Scientist: The target is a DUF1854 domain-containing protein from Pseudomonadota: MTDWRLRESTQGKLALYKGEELVADRVMPVLAFPFSAPNESISIVDEYSKELAWLDRLDQLDAGSQAVVKDYLAVREFRPTVLRITSVSTYSTPSIWTLETDKGSCKFELPTDESIRRLGGSRLVLTHANGMQFIIEDLLALDARSRQILARFMA

The starting minibinder is: MKSIEELIEALRQKAEEAEERGASEEEIGKVRHKYSMAERTLRKANPEQKEEYYSLARFFLDNN

The two are predicted to dock like this:
Amino acid sequence: MTDWRLRESTQGKLALYKGEELVADRVMPVLAFPFSAPNESISIVDEYSKELAWLDRLDQLDAGSQAVVKDYLAVREFRPTVLRITSVSTYSTPSIWTLETDKGSCKFELPTDESIRRLGGSRLVLTHANGMQFIIEDLLALDARSRQILARFMA
Amino acid sequence: MKSIEELIEALRQKAEEAEERGASEEEIGKVRHKYSMAERTLRKANPEQKEEYYSLARFFLDNN
């Protein structure tokens, strides 16, 4: 159990305390492994990305602090899971893809082939032209059309 | 970049280059933080975590 504590700030950021002492009131958590290990290796940084605290595991915090961090990350971590690629506008980049995701159907702009990244095994990250990230949890589990589309861009 | 060690060195070098050219405090801070996290975490990370960090950091380097 650490004596670091986190509370909500009035500016939409978090406030970091060590015990009862306010250390900074405009901090944010940064995850080393946001996809594979979201509850560990967490850096608390100020507005200049200077690390003020390190958490080996989220469960080292008291329950209130854990809830504050989880709520912040849930709002910030909008990362739809891709269930199906239903169509593409062209097989050259930039290309507009129609995706079915766990957050709904949407349009996705793939700016370059390098925006498709493998995260180990058959998990992929797709990075939209606007920076938003979409997750394919298992390339091999996708339907045949989705796999065929991906193969055309990943060759 | 072909290995995690090369990635860590590339991050270190990018931070030094940004500092030498007088980049903004925000830019320097982001690169330094990425380097610090890599240095702290990758030695004990499992293969899936290493691949994840490599992919995200490589994307960061290519776009910053």

Where do they meet?

Colleague: The binder's second and third helices cover target strands bearing V30, S43, V45 and W54, and loops that include A32 to S36 and Y48 to E51. All structures and changes in binding here are computed, not measured.

Scientist: The first round is E51M, in binder helix 3, where the glutamate has no lasting target contact. Is it an upgrade?

Colleague: Yes, a predicted upgrade, and it becomes the baseline. Methionine makes no lasting contact either, so the interface doesn't explain the gain.

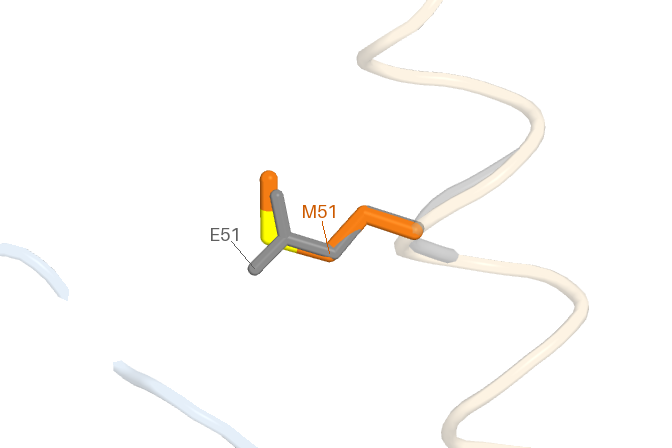
Binder E51M, with no target residue close enough to draw; close-ups show old side chains in gray, new ones in orange and target residues in blue. These views use one predicted model apiece and draw its polar contacts as dashes; the text counts only contacts that most of the models share.

Scientist: Y35L replaces a helix 2 tyrosine that also lacks a regular partner on the target. How would you describe its impact on binding?

Colleague: Positive, the prediction says, so we keep it. Leucine stays off the target too. It may suit the helix better, though that is conjecture.

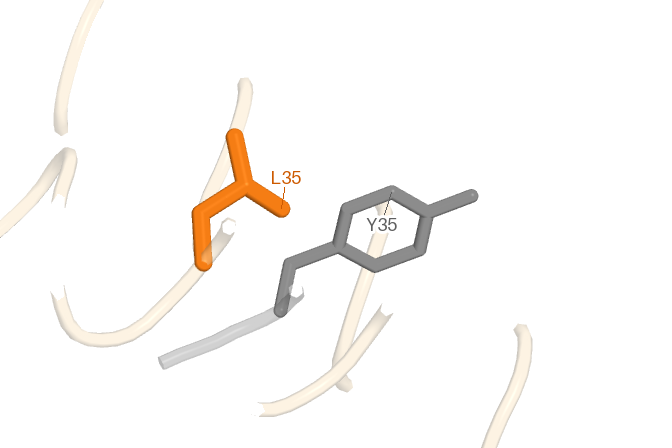
Binder Y35L, with no target residue near enough to show.

Scientist: K30 in helix 2 just grazes target S49. Rate K30E as positive, negative or null for affinity.

Colleague: Predicted null, so K30 stays. Glutamate only brushes target Y48 and S49, and charge probably matters little on this fringe.

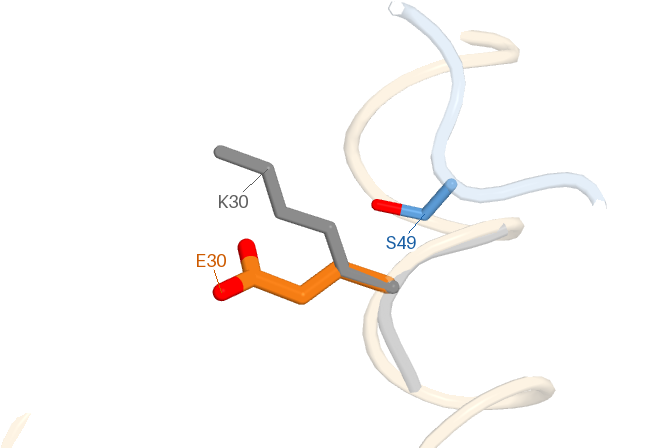
Binder K30E beside target S49.

Scientist: Next is H33F+A45Q+E52L. H33, in helix 2, lies against target V30 and V45 and hydrogen-bonds to S43. Loop residue A45 touches target F33. E52, in helix 3, meets target F33 and F35 and hydrogen-bonds to S36 and the backbone of F35 and S36. Does this improve or spoil binding?

Colleague: It is predicted to spoil it badly, and we discard it. No reliable binding position emerges. Phenylalanine and leucine cannot supply those side-chain hydrogen bonds, a plausible cause, but no single substitution can be blamed.

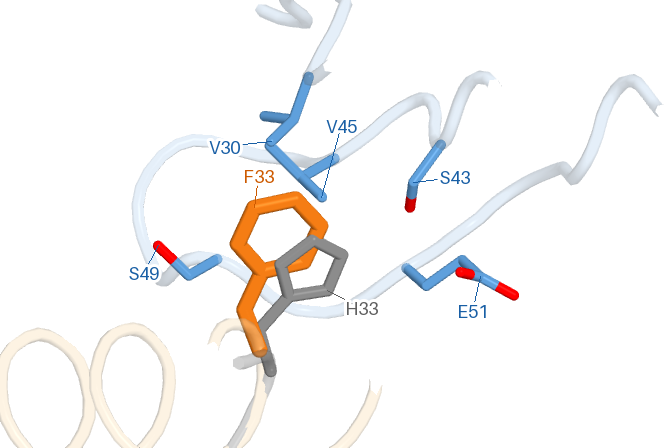
Binder H33F overlaid on the earlier pose, with target V30, S43, V45, S49 and E51.

Scientist: E25 in helix 2 rests against target Y48. In helix 3, S55 hydrogen-bonds to target S105's backbone, and L56 touches target P34, F35 and K103. Is E25R+S55N+L56I an upgrade?

Colleague: No, more of a predicted sidegrade, so the baseline stands. R25 keeps target Y48, and binder E26 joins it there. N55 loses the hydrogen bond, while I56 retains only target P34 and F35. Gains and losses may cancel.

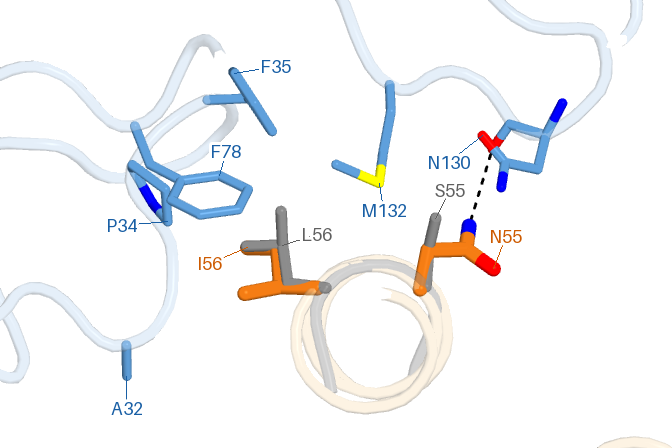
Binder L56I and S55N, with target A32, P34, F35, F78, N130 and M132.

Scientist: F59 in helix 3 leans on target D102 and K103. What impact does F59Y have?

Colleague: Negligible in the prediction, and we keep F59. Tyrosine lies against target S115 and T127 instead, apparently exchanging one set of contacts for a comparable one.

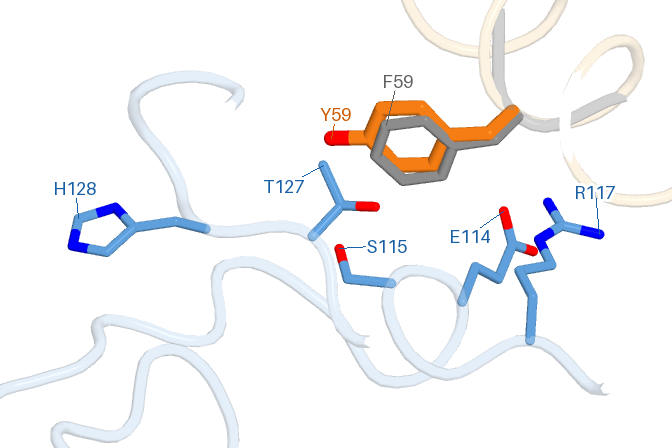
Binder F59Y, with target E114, S115, R117, T127 and H128.

Scientist: Now F59Y comes with I28V in helix 2 and N46T in the loop, two positions without persistent target contacts. How do you rate I28V+N46T+F59Y for affinity?

Colleague: Null, most likely, by the prediction, so none is kept. V28 and T46 remain uninvolved. Y59 now touches and hydrogen-bonds to target K103, but a bond to a flexible lysine may be worth little.

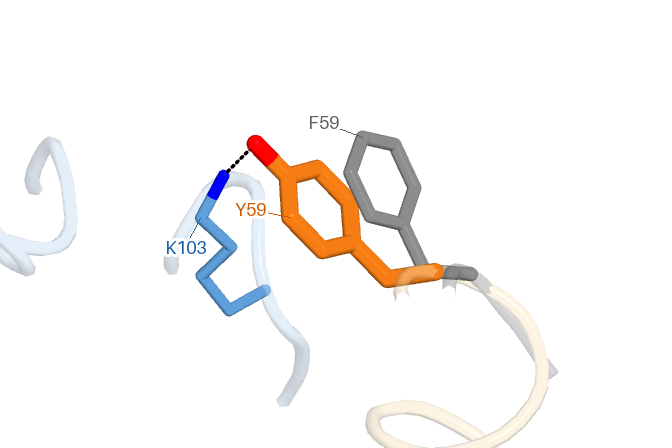
Binder F59Y beside target K103.

Scientist: M37 in helix 2 nestles against target A32, S43 and W54. Does M37Q tend to improve or spoil binding?

Colleague: It is expected to spoil it severely, so M37 stays. The binder shifts, and glutamine reaches only target W54. Although similar in length, it brings a polar amide to a largely hydrophobic patch, which probably favors methionine.

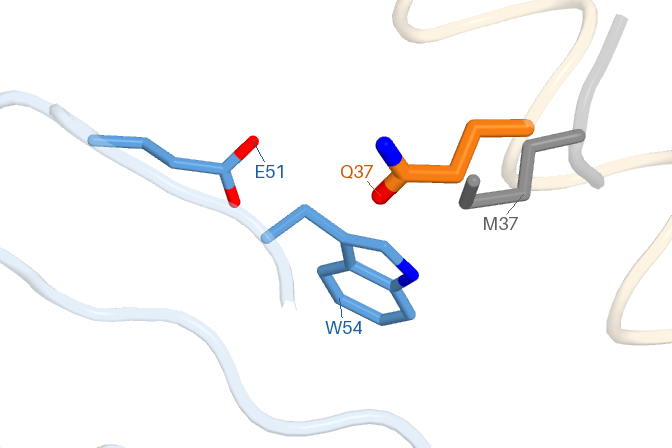
Binder M37Q, with target E51 and W54.

Scientist: Consider E25R+L56I+A57G. E25 touches target Y48, L56 touches target P34, F35 and K103, and A57 in helix 3 has no sustained contact. Is that an upgrade?

Colleague: Yes, a predicted upgrade, and all three enter the baseline. R25 and binder E26 both meet target Y48, I56 touches only target P34, and G57 contacts nothing consistently. Binder A45 and Y53 loosen from target F33. The earlier sidegrade shared E25R and L56I, so adding A57G or retaining S55 could make the difference. The contacts don't settle which.

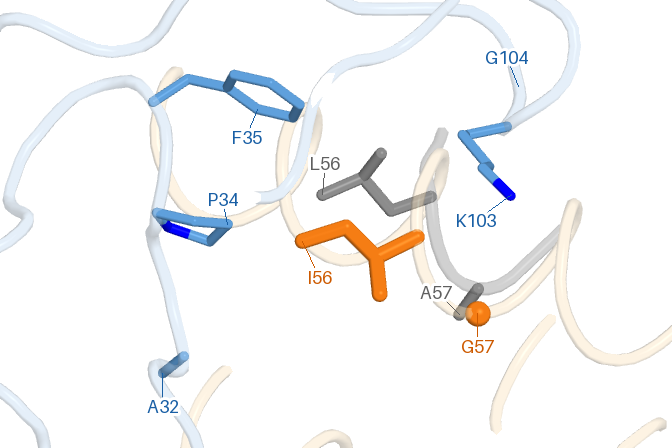
Binder L56I and A57G, with target A32, P34, F35, K103 and G104.

Scientist: T41 in helix 2 sits against target F33. How would you describe the impact of T41V?

Colleague: Negligible, as modelled, so T41 remains. Valine has nearly the same shape and keeps that contact, suggesting that threonine's hydroxyl contributes little.

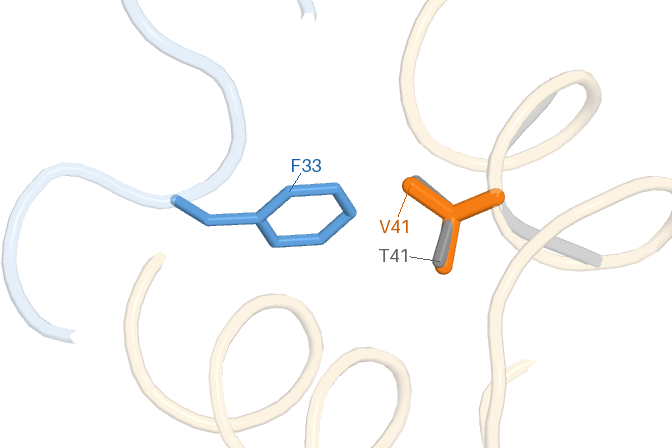
Binder T41V beside target F33.

Scientist: R40 in helix 2 forms a salt bridge with target E51 and lies along target W54. Rate R40E for affinity.

Colleague: Strongly negative in the prediction, and we drop it. The binder finds no dependable placement. Glutamate would face another negative charge, probably turning attraction into repulsion.

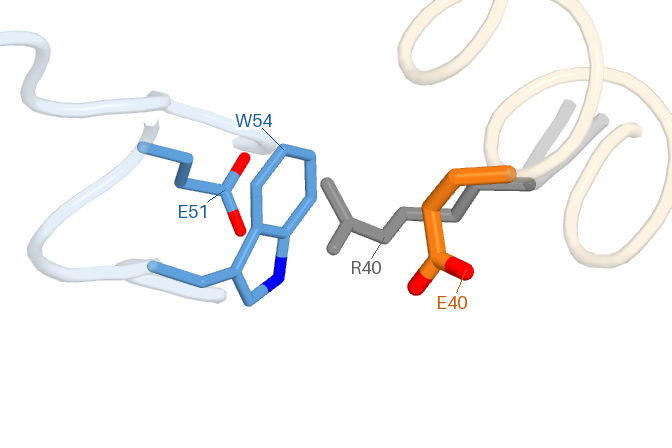
Binder R40E overlaid on the earlier pose, with target E51 and W54.

Scientist: I56 in helix 3 touches target P34. Does I56V improve or spoil binding?

Colleague: It tends to spoil predicted binding, so I56 stays. Valine, one carbon smaller, has no consistent target contact and seems too short to reach the proline.

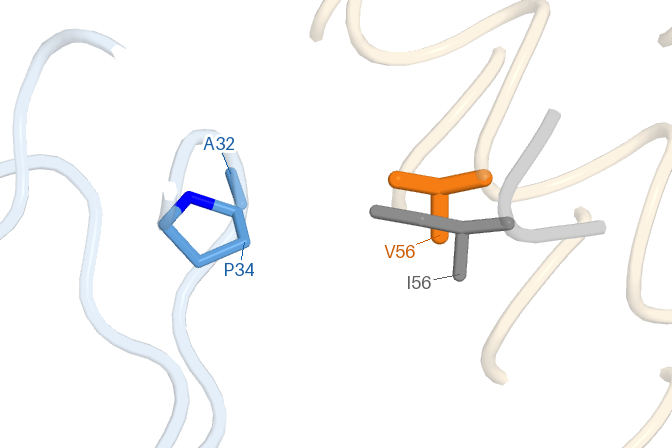
Binder I56V, with target A32 and P34.

Scientist: Q49 in helix 3 rests against target F33. Is Q49A an upgrade?

Colleague: No, a predicted downgrade, which we leave out. Alanine still touches target F33 but presumably covers less of the ring. Binder E26 also loses target Y48.

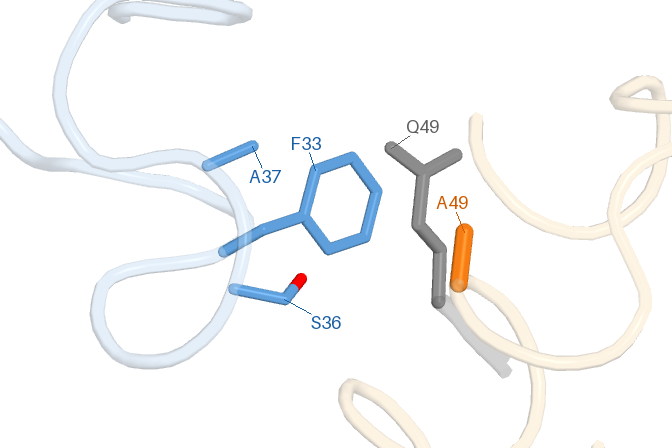
Binder Q49A, with target F33, S36 and A37.

Scientist: And Q49Y, at that same contact with target F33? What is its impact on binding?

Colleague: Very negative, by the prediction, so glutamine stays. No convincing complex appears. Tyrosine may be too bulky and rigid here, which, alongside alanine, suggests a need for intermediate size.

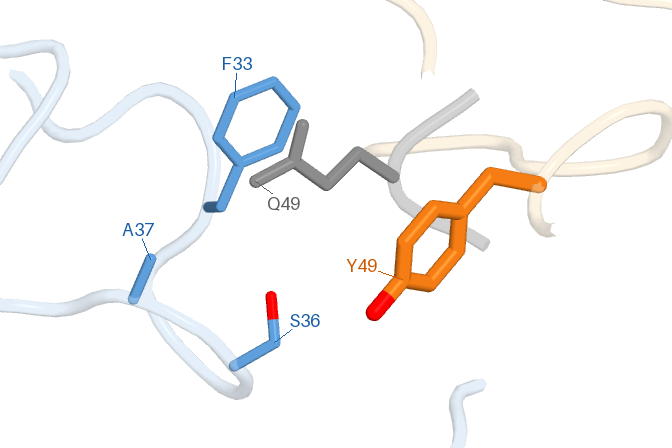
Binder Q49Y overlaid on the earlier pose, with target F33, S36 and A37.

Scientist: Take K30A+R40V+A45S. K30 skims target Y48 and S49, R40 engages target E51 and W54, and A45 grazes target F33. Positive, negative or null for affinity?

Colleague: Predicted to be strongly negative, so none carries forward. A30 and S45 keep their faint contacts, while V40 touches target W54 without a salt bridge. The binder moves, with S55 hydrogen-bonding to target N130 and F59 meeting target F78 and P80. The lost bridge is the likeliest cause, though this combination doesn't isolate it.

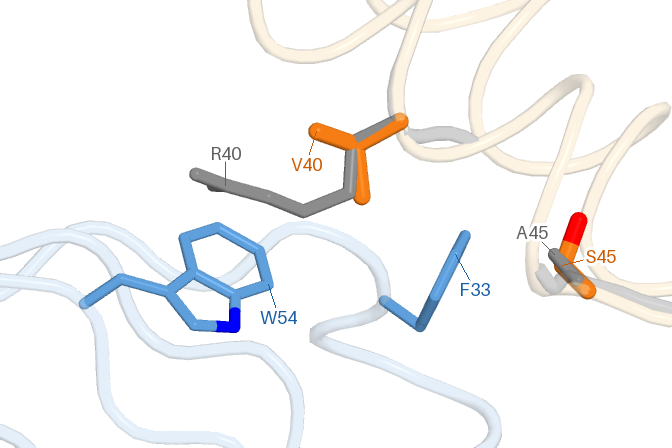
Binder R40V and A45S, with target F33 and W54.

Scientist: R40F alone replaces that arginine, the partner of target E51 and W54, with an aromatic ring. Does it improve or spoil binding?

Colleague: It spoils predicted binding by a wide margin, and R40 stays. Phenylalanine contacts target F33 and W54. Binder A45 regains target F33, while binder E26 loses target Y48. Every replacement tried here removes the positive charge, and hydrophobic contact apparently cannot make up for it.

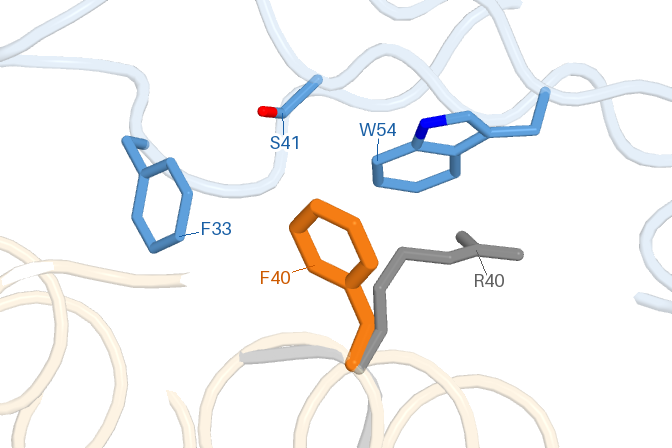
Binder R40F, with target F33, S41 and W54.

Scientist: Back to I56, which touches target P34. Is I56W an upgrade?

Colleague: No, a predicted downgrade, so the baseline holds. Tryptophan reaches target P34, F35 and R79, and binder Y53 regains target F33. Those added contacts don't explain the decline, though the large ring may fit awkwardly.

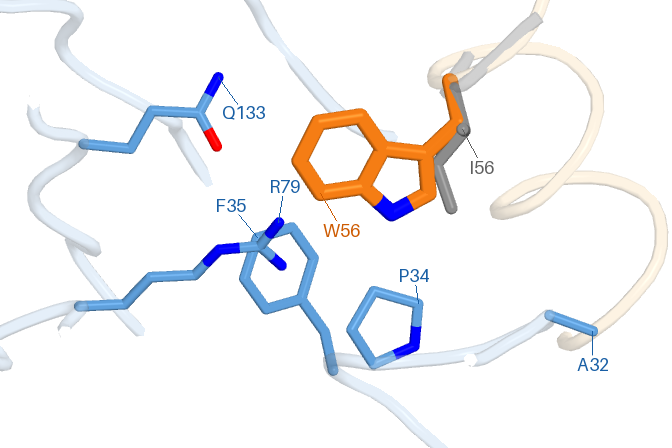
Binder I56W, with target A32, P34, F35, R79 and Q133.

Scientist: Which design comes out best overall?

Colleague: The one carrying E25R+Y35L+E51M+L56I+A57G, predicted to bind far better than the start, with a confidently modelled interface: MKSIEELIEALRQKAEEAEERGASREEIGKVRHKLSMAERTLRKANPEQKMEYYSIGRFFLDNN

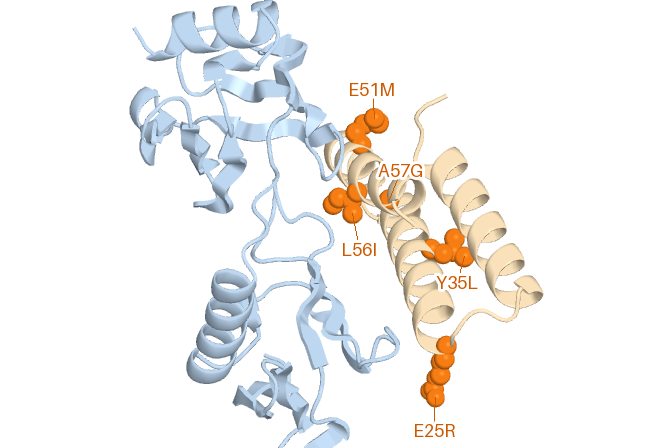
The final complex, with the target pale blue, the binder pale orange and side chains that differ from the start as orange spheres.

Scientist: So what does this target want from a binder?

Colleague: The predictions favor a positive arginine at binder position 40, pairing with target E51 beside W54, and a hydrophobic methionine at 37 against target A32, S43 and W54. They favor medium-sized side chains along the target's F33 and P34 loop: glutamine at 49, isoleucine at 56, and threonine or valine at 41. Binder H33 and E52 supply hydrogen bonds to target S43 and to F35 and S36, and look worth preserving, although they were only changed together with A45.

The binder's edges seem more tolerant, accepting either charge at 30 and phenylalanine or tyrosine at 59. Away from the target, L35 and M51 are favored for unclear reasons. The predictions argue against removing the charge at 40, putting a polar amide at 37, or either shrinking 49 and 56 or filling them with large aromatic rings.